Client: The target is a DUF3885 domain-containing protein from Agrobacterium, possibly just one domain of it: MNSFEQEWGKFYGEIPPLAFEMRVMSGIPWVRFHSLPNSDRYPSNRSERNEVRKRATVLGNELLGAGEECWLVRCRIEEYEKPYWKPLKAQLAPQLRYRDTEDDFHWVASTLPALWDAEEFADLLVDISEDQTGPTLWFSRNTGKVFAPYDGGFDLFPTTEAEVLDLKQRHSEWLSPELSGL

The starting design is this minibinder: GAIELDFDTLEEVHAFLDEFSEENGESPLHSIFFIPDPDDDDPDDGYFRLTLFTDEEGKPRLNPLDRFR

Structure prediction before any mutation:
């Protein structure tokens, strides 16, 4: 039993560490913010890439805390995707394998102990916003909160509905215009 | 199954995905990888591979809800 699996299980049980699975689960507080004006999906210039990094920094620091001890989790589809991720300082290792809930493939989650530092991960945050890497999240080892950027925005899992409401009020300008919050 | 398409730039990949979605009403089930040039020390030299996952008939699968988001 690895350390990630034990720690994740305490907060999320057998739910795979995939934000798109987590956000549809009953009983998990969730809020989504968009990364760009007009809900544009991809940044198309330096200014928009800077906006993605700015919003990621603000939201990640508020949710997790600068320097927070986290697991960085990066997922890929085992059957179709080569394990190509741009290098990080530390080697990622395959830790867990999950059967997809809808299709006949598997997710492989690779985990890395990391301190949340938006400057350290700036290139990864941009790669995520450009759809260049699979589902990625930072999971706080102390609080169980999850920060999960994607191409189009950020999924936040603050563990309480009170924090969801607070985040919505603080960053209402970044919320989705859709009633679903997507 | 899968169809692999290679592009020189990320902008070309995004344009392909946008055109596909406009033509089909839905996005394809896909992944994007940057593949560095093994003969080049510059980590930014390489190309982008777009993988479209296909059904048993070789047709791209559609992702009507952008499921991975």
């Amino acid at each position: 039993m690895n350390s990630f699996e034990q720690e994740w299980g305490k907060f999320y049980g057998e739910i795979p560490p995939l934000a798109f699975e987590m956000r549809v689960m009953s009983g998990i507080p969730w809020v989504r913010f968009h990364s760009l004006p007009n809900s544009d999906r991809y940044p198309s210039n330096r200014s928009e890439r800077n906006e993605v990094r700015k919003r990621a920094t603000v939201l990640g620091n508020e949710l997790l805390g600068a320097g927070e001890e986290c697991w960085l989790v990066r997922c890929r589809i085992e059957e179709y995707e080569k394990p190509y991720w741009k290098p990080l300082k530390a080697q990622l290792a395959p830790q867990l394998r999950y059967r997809d809930t809808e299709d006949d493939f598997h997710w492989v989650a690779s985990t890395l102990p990391a301190l949340w530092d938006a400057e350290e991960f700036a290139d990864l945050l941009v790669d995520i916003s450009e759809d260049q890497t699979g589902p990625t999240l930072w999971f706080s080892r102390n609080t169980g909160k999850v920060f999960a950027p994607y191409d189009g925005g950020f999924d936040l899992f603050p563990t309480t509905e009170a924090e969801v409401l607070d985040l919505k009020q603080r960053h209402s300008e970044w919320l989705s215009p859709e009633l679903s919050g997507l | 199954g899968a169809i692999e398409l290679d592009f020189d730039t990320l902008e070309e990949v995004h344009a392909f995905l946008d055109e596909f979605s406009e033509e089909n009403g839905e996005s394809p089930l896909h992944s994007i990888f940057f593949i560095p040039d093994p003969d080049d020390d510059d980590p930014d030299d390489g190309y982008f591979r777009l993988t479209l996952f296909t059904d048993e008939e070789g047709k791209p699968r559609l992702n009507p809800l952008d499921r991975f988001r």

What is the site like?

Consultant: It mixes aromatic residues, including the target's Phe20, Tyr80, Phe105 and Trp107, with acidic patches around Asp100 and Glu130, plus Arg41 and Asp151. The binder meets it with a helix, two strands and its C-terminal loop. Nothing here comes from an assay: all structures and effects on binding are model predictions.

Client: Is binding gained or reduced with Phe33Arg and Phe34Trp?

Consultant: Gained, in the prediction, so this mutant becomes the template for what follows. Phe33 lies against the target's Glu81 and Tyr84; Arg33 keeps Tyr84. Trp34 only grazes the target's Lys86, which Phe34 rests on, and Gln132. A positive charge near Glu81 may help, but neither mutation is tested alone.

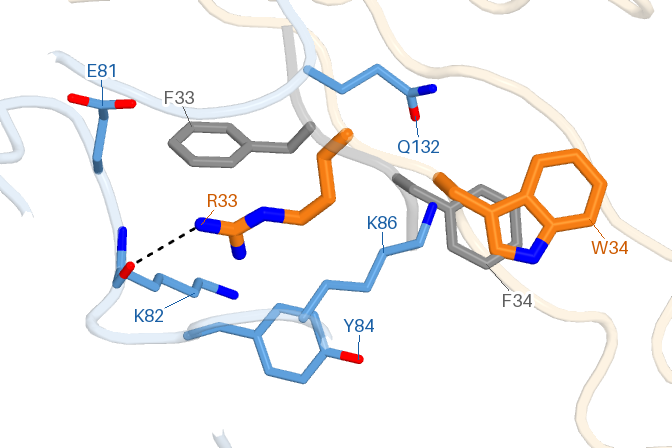
Phe33Arg and Phe34Trp near the target's Glu81, Tyr84 and Lys86, with old side chains gray, new ones orange and target residues blue. These views use one predicted model apiece and draw its polar contacts as dashes; only those that persist from model to model count as bonds in the text.

Client: Is binding lost with Arg69Asp?

Consultant: Yes, predicted binding declines sharply, and no reliable pose emerges. Arg69, the binder's last residue, lies against the target's Arg41 and Tyr150 and forms a salt bridge with Asp151. Aspartate probably repels that partner and is too short to replace the packing.

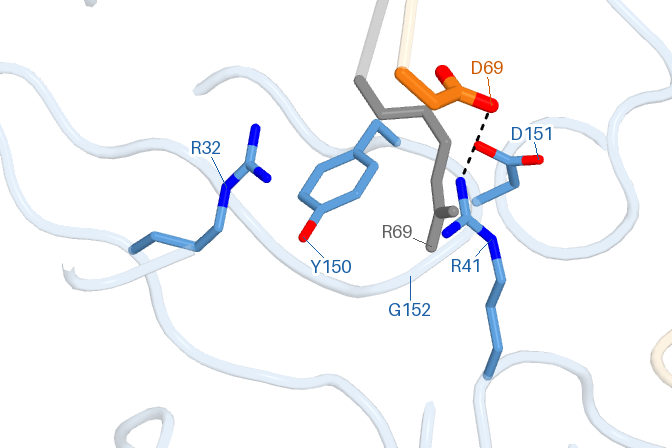
Arg69Asp with the target's Arg41, Tyr150 and Asp151.

Client: Could you give me your best estimate of whether Leu10Trp with Arg69Tyr strengthens, weakens or preserves binding?

Consultant: Weakens it greatly, by this estimate, leaving the binder's placement uncertain. Leu10, in the helix, sits against the target's Glu130 and Gln132, where tryptophan may be too bulky. Tyrosine cannot replace Arg69's charge pairing. Either could be responsible.

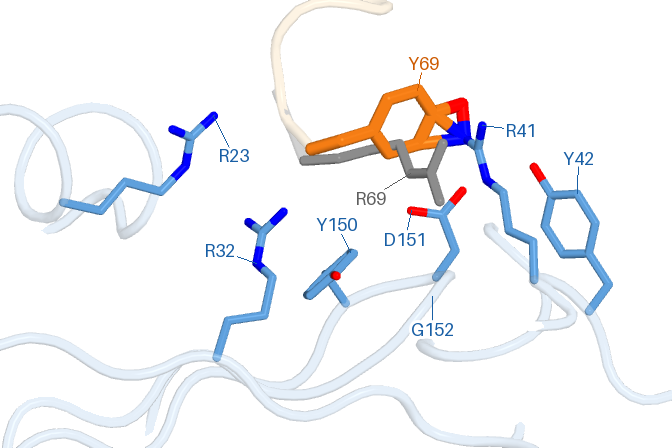
Arg69Tyr with the target's Arg41, Tyr150 and Asp151.

Client: Does Ala2Pro reduce the binder's affinity for the target?

Consultant: No, predicted affinity seems steady. Neither residue makes lasting contact with the target from this spot in the first strand. The template keeps alanine.

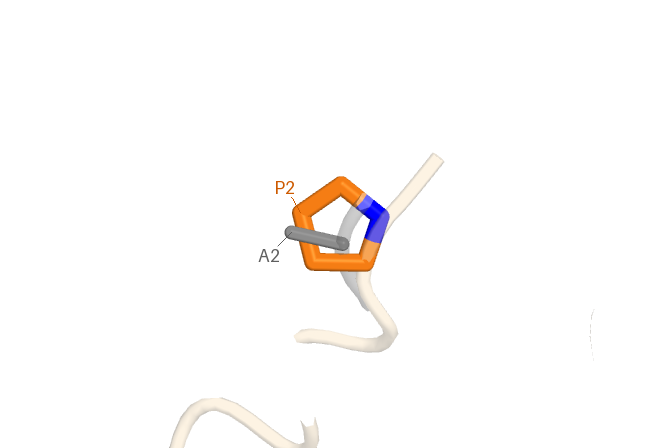
Ala2Pro, with no target residue close enough to draw.

Client: Phe48Met: good idea or bad idea for binding?

Consultant: Bad idea by the prediction; binding drops. Both side chains, in the third strand, only brush the target's Gln132, so the contacts don't explain it.

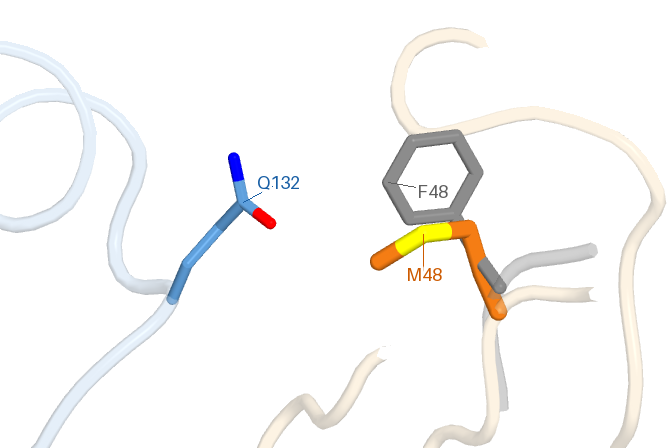
Phe48Met beside the target's Gln132.

Client: Is binding gained or reduced with Phe68Val?

Consultant: Much reduced, the model predicts, with no dependable pose. The binder's Phe68 nestles among the target's Phe20, Phe105 and Trp107. Valine is hydrophobic too, but probably too small to fill that aromatic pocket.

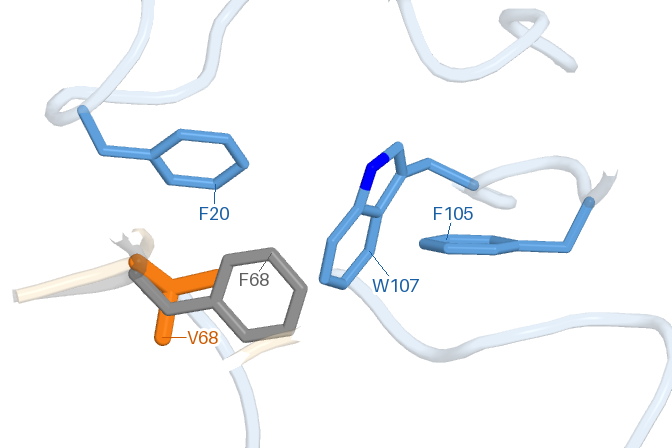
Phe68Val with the target's Phe20, Phe105 and Trp107.

Client: Is binding lost with Leu17Met and Arg61Asn?

Consultant: No, a gain is predicted, and both join the template. Leu17, in the helix, grazes the target's Tyr42 and Asp131; Met17 grazes only Tyr42. In the loop, Asn61 gives up Arg61's salt bridge to the target's Asp103 and hydrogen bond to Tyr80, staying lightly against Tyr80. These contacts don't account for the gain.

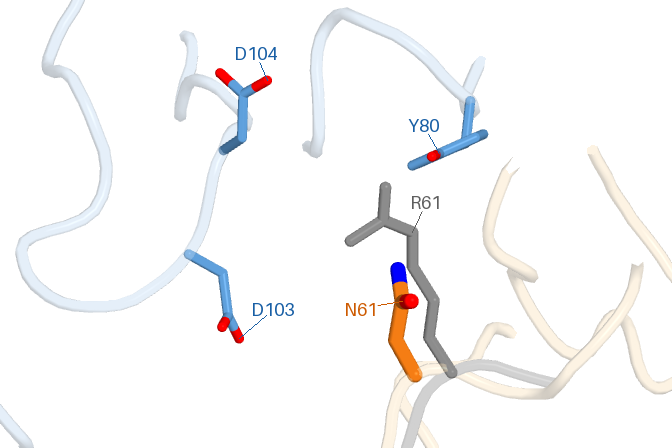
Arg61Asn near the target's Tyr80 and Asp103.

Client: What's your best estimate: do Leu10Phe and Phe53Tyr strengthen, weaken or preserve binding?

Consultant: Weaken it greatly, by this estimate. Phe10 trades the target's Gln132 for Tyr42. In the third strand, Tyr53 hydrogen-bonds to the backbone of the target's Tyr80 but loses Phe53's contact with Ile77. The binder's Leu29 also leaves Ile77, and its His14 stops packing against Glu130. The larger side chains may spoil the fit.

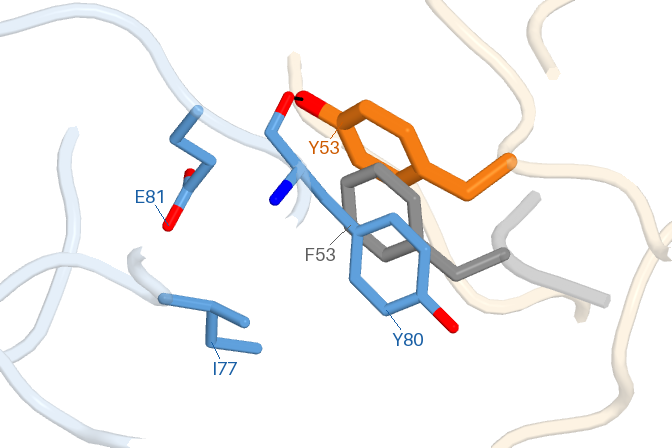
Phe53Tyr with the target's Ile77, Tyr80 and Glu81.

Client: Do Asn63Leu and Arg67Tyr reduce affinity?

Consultant: Yes, modelled affinity seems to decrease. Position 63 stays at the fringe of the interface. Arg67 forms salt bridges with the target's Glu21, Asp100 and Glu102, whereas Tyr67 keeps the packing and hydrogen-bonds to Asp100 and Thr101. A neutral ring probably suits this acidic patch less well.

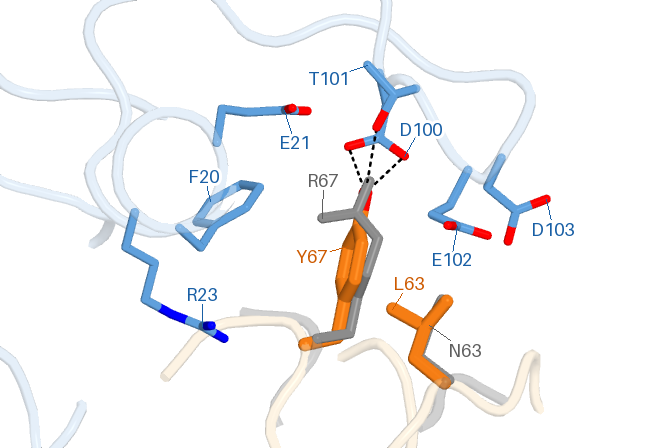
Arg67Tyr and Asn63Leu near the target's Glu21, Asp100, Glu102 and Asp103.

Client: Phe48Asn with Arg67Tyr: good idea or bad?

Consultant: Bad idea; predicted binding drops steeply, and no trustworthy pose remains. Arg67's charge is gone again. Phe48 hardly touches the target, so the deeper fall might reflect a polar residue unsettling the binder's own fold, though the contacts can't show that.

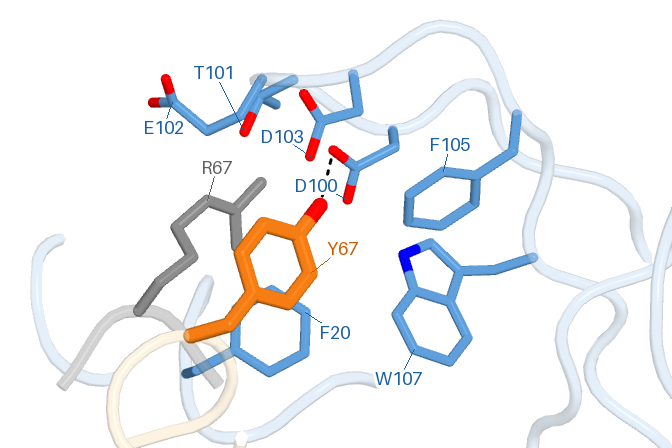
Arg67Tyr with the target's Asp100, Glu102 and Asp103.

Client: Is binding gained or reduced with Asn63Val?

Consultant: Gained, as modelled, and Val63 enters the template. Like asparagine, it only skims the target's Asp103, but its neighbors change partners. The binder's Asp66 pairs with the target's Arg41, losing a backbone hydrogen bond to Arg23, and Arg67 exchanges the target's Glu21 and Phe20 for Asp103. Branched valine may act by shaping the loop.

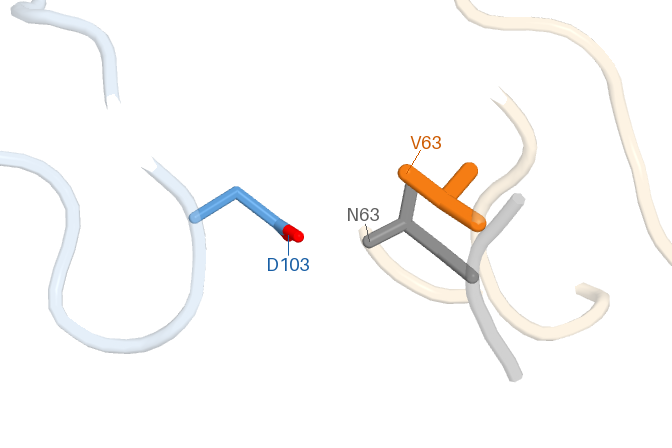
Asn63Val beside the target's Asp103.

Client: Is binding lost with Arg33Leu and Arg69Ala?

Consultant: Yes, computed binding declines. In this template, Arg33 forms a salt bridge with the target's Glu81 and a hydrogen bond to Gln132's backbone; leucine just leans on Tyr84. Ala69 still hydrogen-bonds through its backbone and touches the target's Tyr150, but loses the bridge to Asp151. Either lost charge could matter.

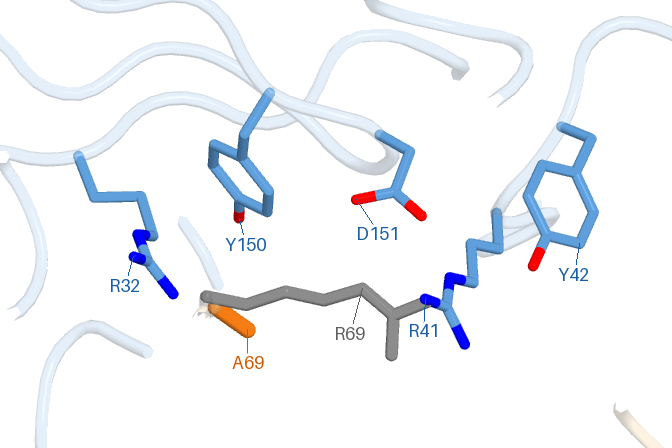
Arg69Ala with the target's Arg41, Tyr150 and Asp151.

Client: By your best estimate, do Phe48Ala and Arg69Lys strengthen, weaken or preserve binding?

Consultant: Preserve it, by this estimate, and the template stands. Lys69 retains the bridge to the target's Asp151 and rests on Arg41 and Tyr150, suggesting that a long, positive side chain is what counts. Ala48 loses the target's Gln132, so the binder's ring isn't indispensable there, and methionine's earlier cost remains unexplained.

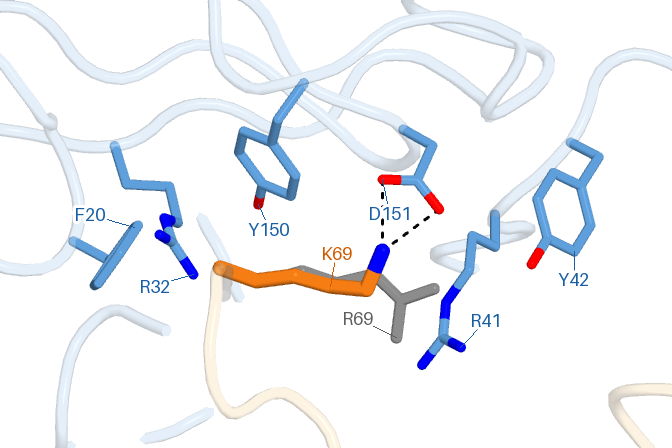
Arg69Lys with the target's Arg41, Tyr150 and Asp151.

Client: Do His14Phe and Phe68Tyr reduce affinity?

Consultant: Yes, predicted affinity decreases a great deal. Phe14 keeps the helix against the target's Tyr42 and Glu130 but cannot make histidine's hydrogen bond to the Glu130 backbone. Tyr68 stays in the aromatic pocket and adds hydrogen bonds to the target's Asp100 and Asp103. These may not repay burying a hydroxyl, or the loss at position 14 may dominate.

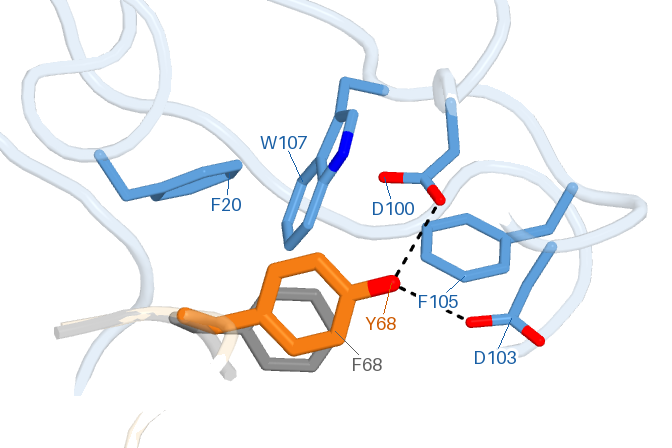
Phe68Tyr with the target's Phe20, Asp100, Asp103, Phe105 and Trp107.

Client: Leu10Gln with Arg67His: good idea or bad?

Consultant: Bad idea, computationally; binding drops a long way. Gln10 stays against the target's Glu130 and now hydrogen-bonds to Gln132. His67 hydrogen-bonds to the target's Asp100, but arginine's bridges to Asp100, Glu102 and Asp103 vanish. Histidine is shorter and mostly neutral, a plausible cause, though Gln10 may contribute.

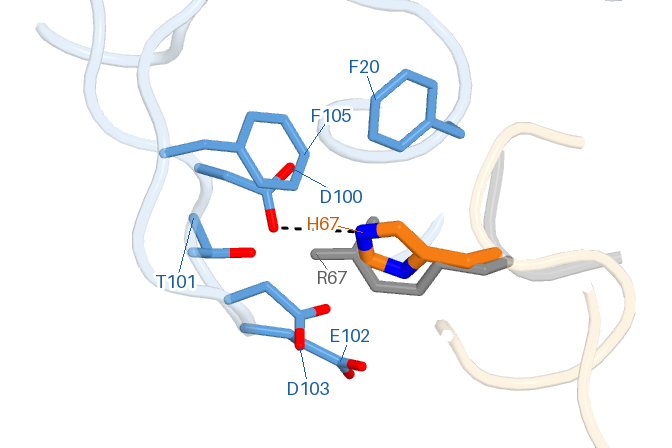
Arg67His with the target's Asp100, Glu102 and Asp103.

Client: Is binding gained or reduced with Asp66Pro?

Consultant: Greatly reduced, in the prediction. Asp66's bridge to the target's Arg41 disappears, and proline finds no lasting partner. The binder shifts, its His14 leaving the target's Glu130 for hydrogen bonds to Tyr42 and Asp131. Both the missing charge and proline's rigid backbone could contribute.

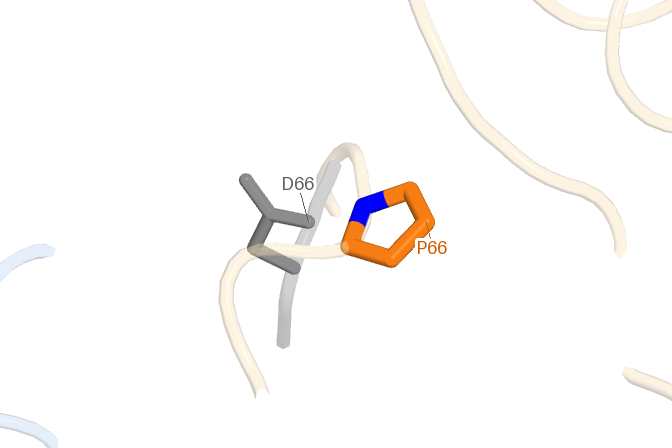
Asp66Pro, with the old binder laid onto the new pose and no target residue close enough to draw.

Client: Is binding lost with Leu10Met and Asp66Thr?

Consultant: Yes, modelled binding declines steeply. Met10 keeps leucine's contacts with the target's Glu130 and Gln132, while Thr66 loses Arg41 and merely grazes Arg23. That makes the missing acid the likelier cause, without isolating it.

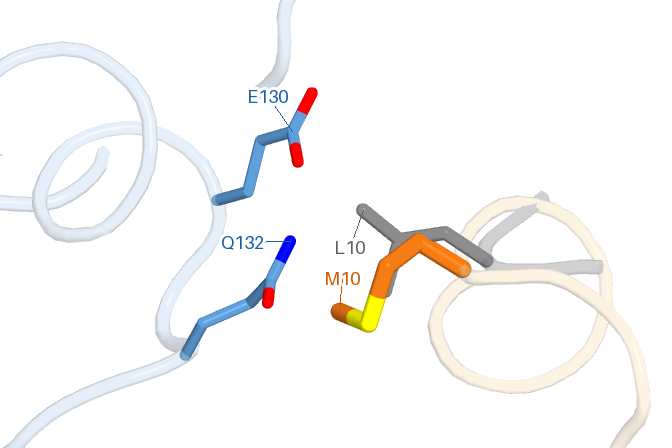
Leu10Met with the target's Glu130 and Gln132.

Client: Your best estimate: do Asp66Leu and Phe68Asp strengthen, weaken or preserve binding?

Consultant: Weaken it severely, by this estimate, and the binder moves. Leu66 touches the target's Leu182 in place of Arg41. Asp68 leaves the aromatic pocket, where a charge would be costly to bury, and only brushes the target's Arg23 and Tyr150.

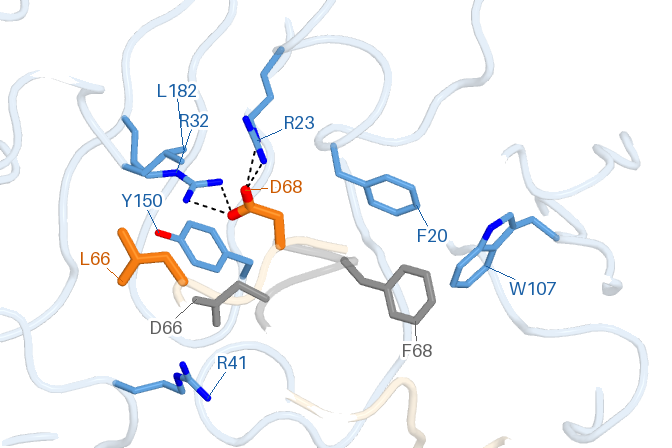
Phe68Asp and Asp66Leu with the target's Phe20, Arg41, Trp107 and Leu182.

Client: Which design comes out best overall?

Consultant: The template carrying Leu17Met, Phe33Arg, Phe34Trp, Arg61Asn and Asn63Val. It is predicted to bind far better than the start, with a confidently modelled interface. Its sequence is: GAIELDFDTLEEVHAFMDEFSEENGESPLHSIRWIPDPDDDDPDDGYFRLTLFTDEEGKPNLVPLDRFR

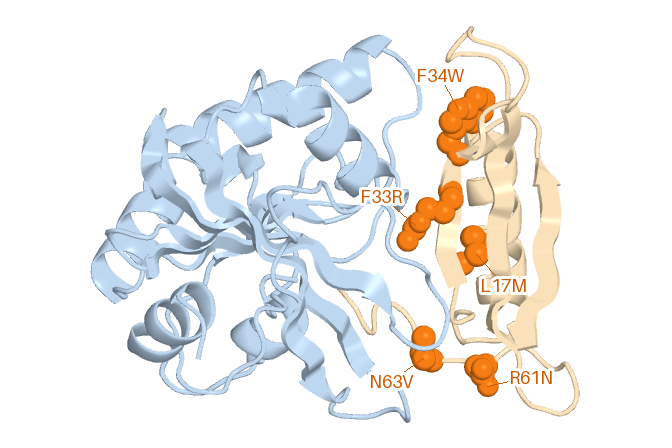
The final complex, target pale blue and binder pale orange, with side chains that differ from the start as orange spheres.

Client: So what does this target want from a binder?

Consultant: The predictions favor, above all, a well-matched C-terminal loop: aspartate at 66 for the target's Arg41, arginine at 67 for the acidic patch around Asp100, phenylalanine at 68 for the aromatic pocket, and arginine or lysine at 69 for Asp151. Valine at 63 seems to support that arrangement.

Elsewhere, they favor the binder's Leu10 and His14 against the target's Glu130, Arg33 facing Glu81, and Phe53 against Tyr80, although those positions change only alongside others. They argue against removing the loop's charges, putting a small or charged residue in the pocket, and giving up packing or salt bridges for an extra hydrogen bond.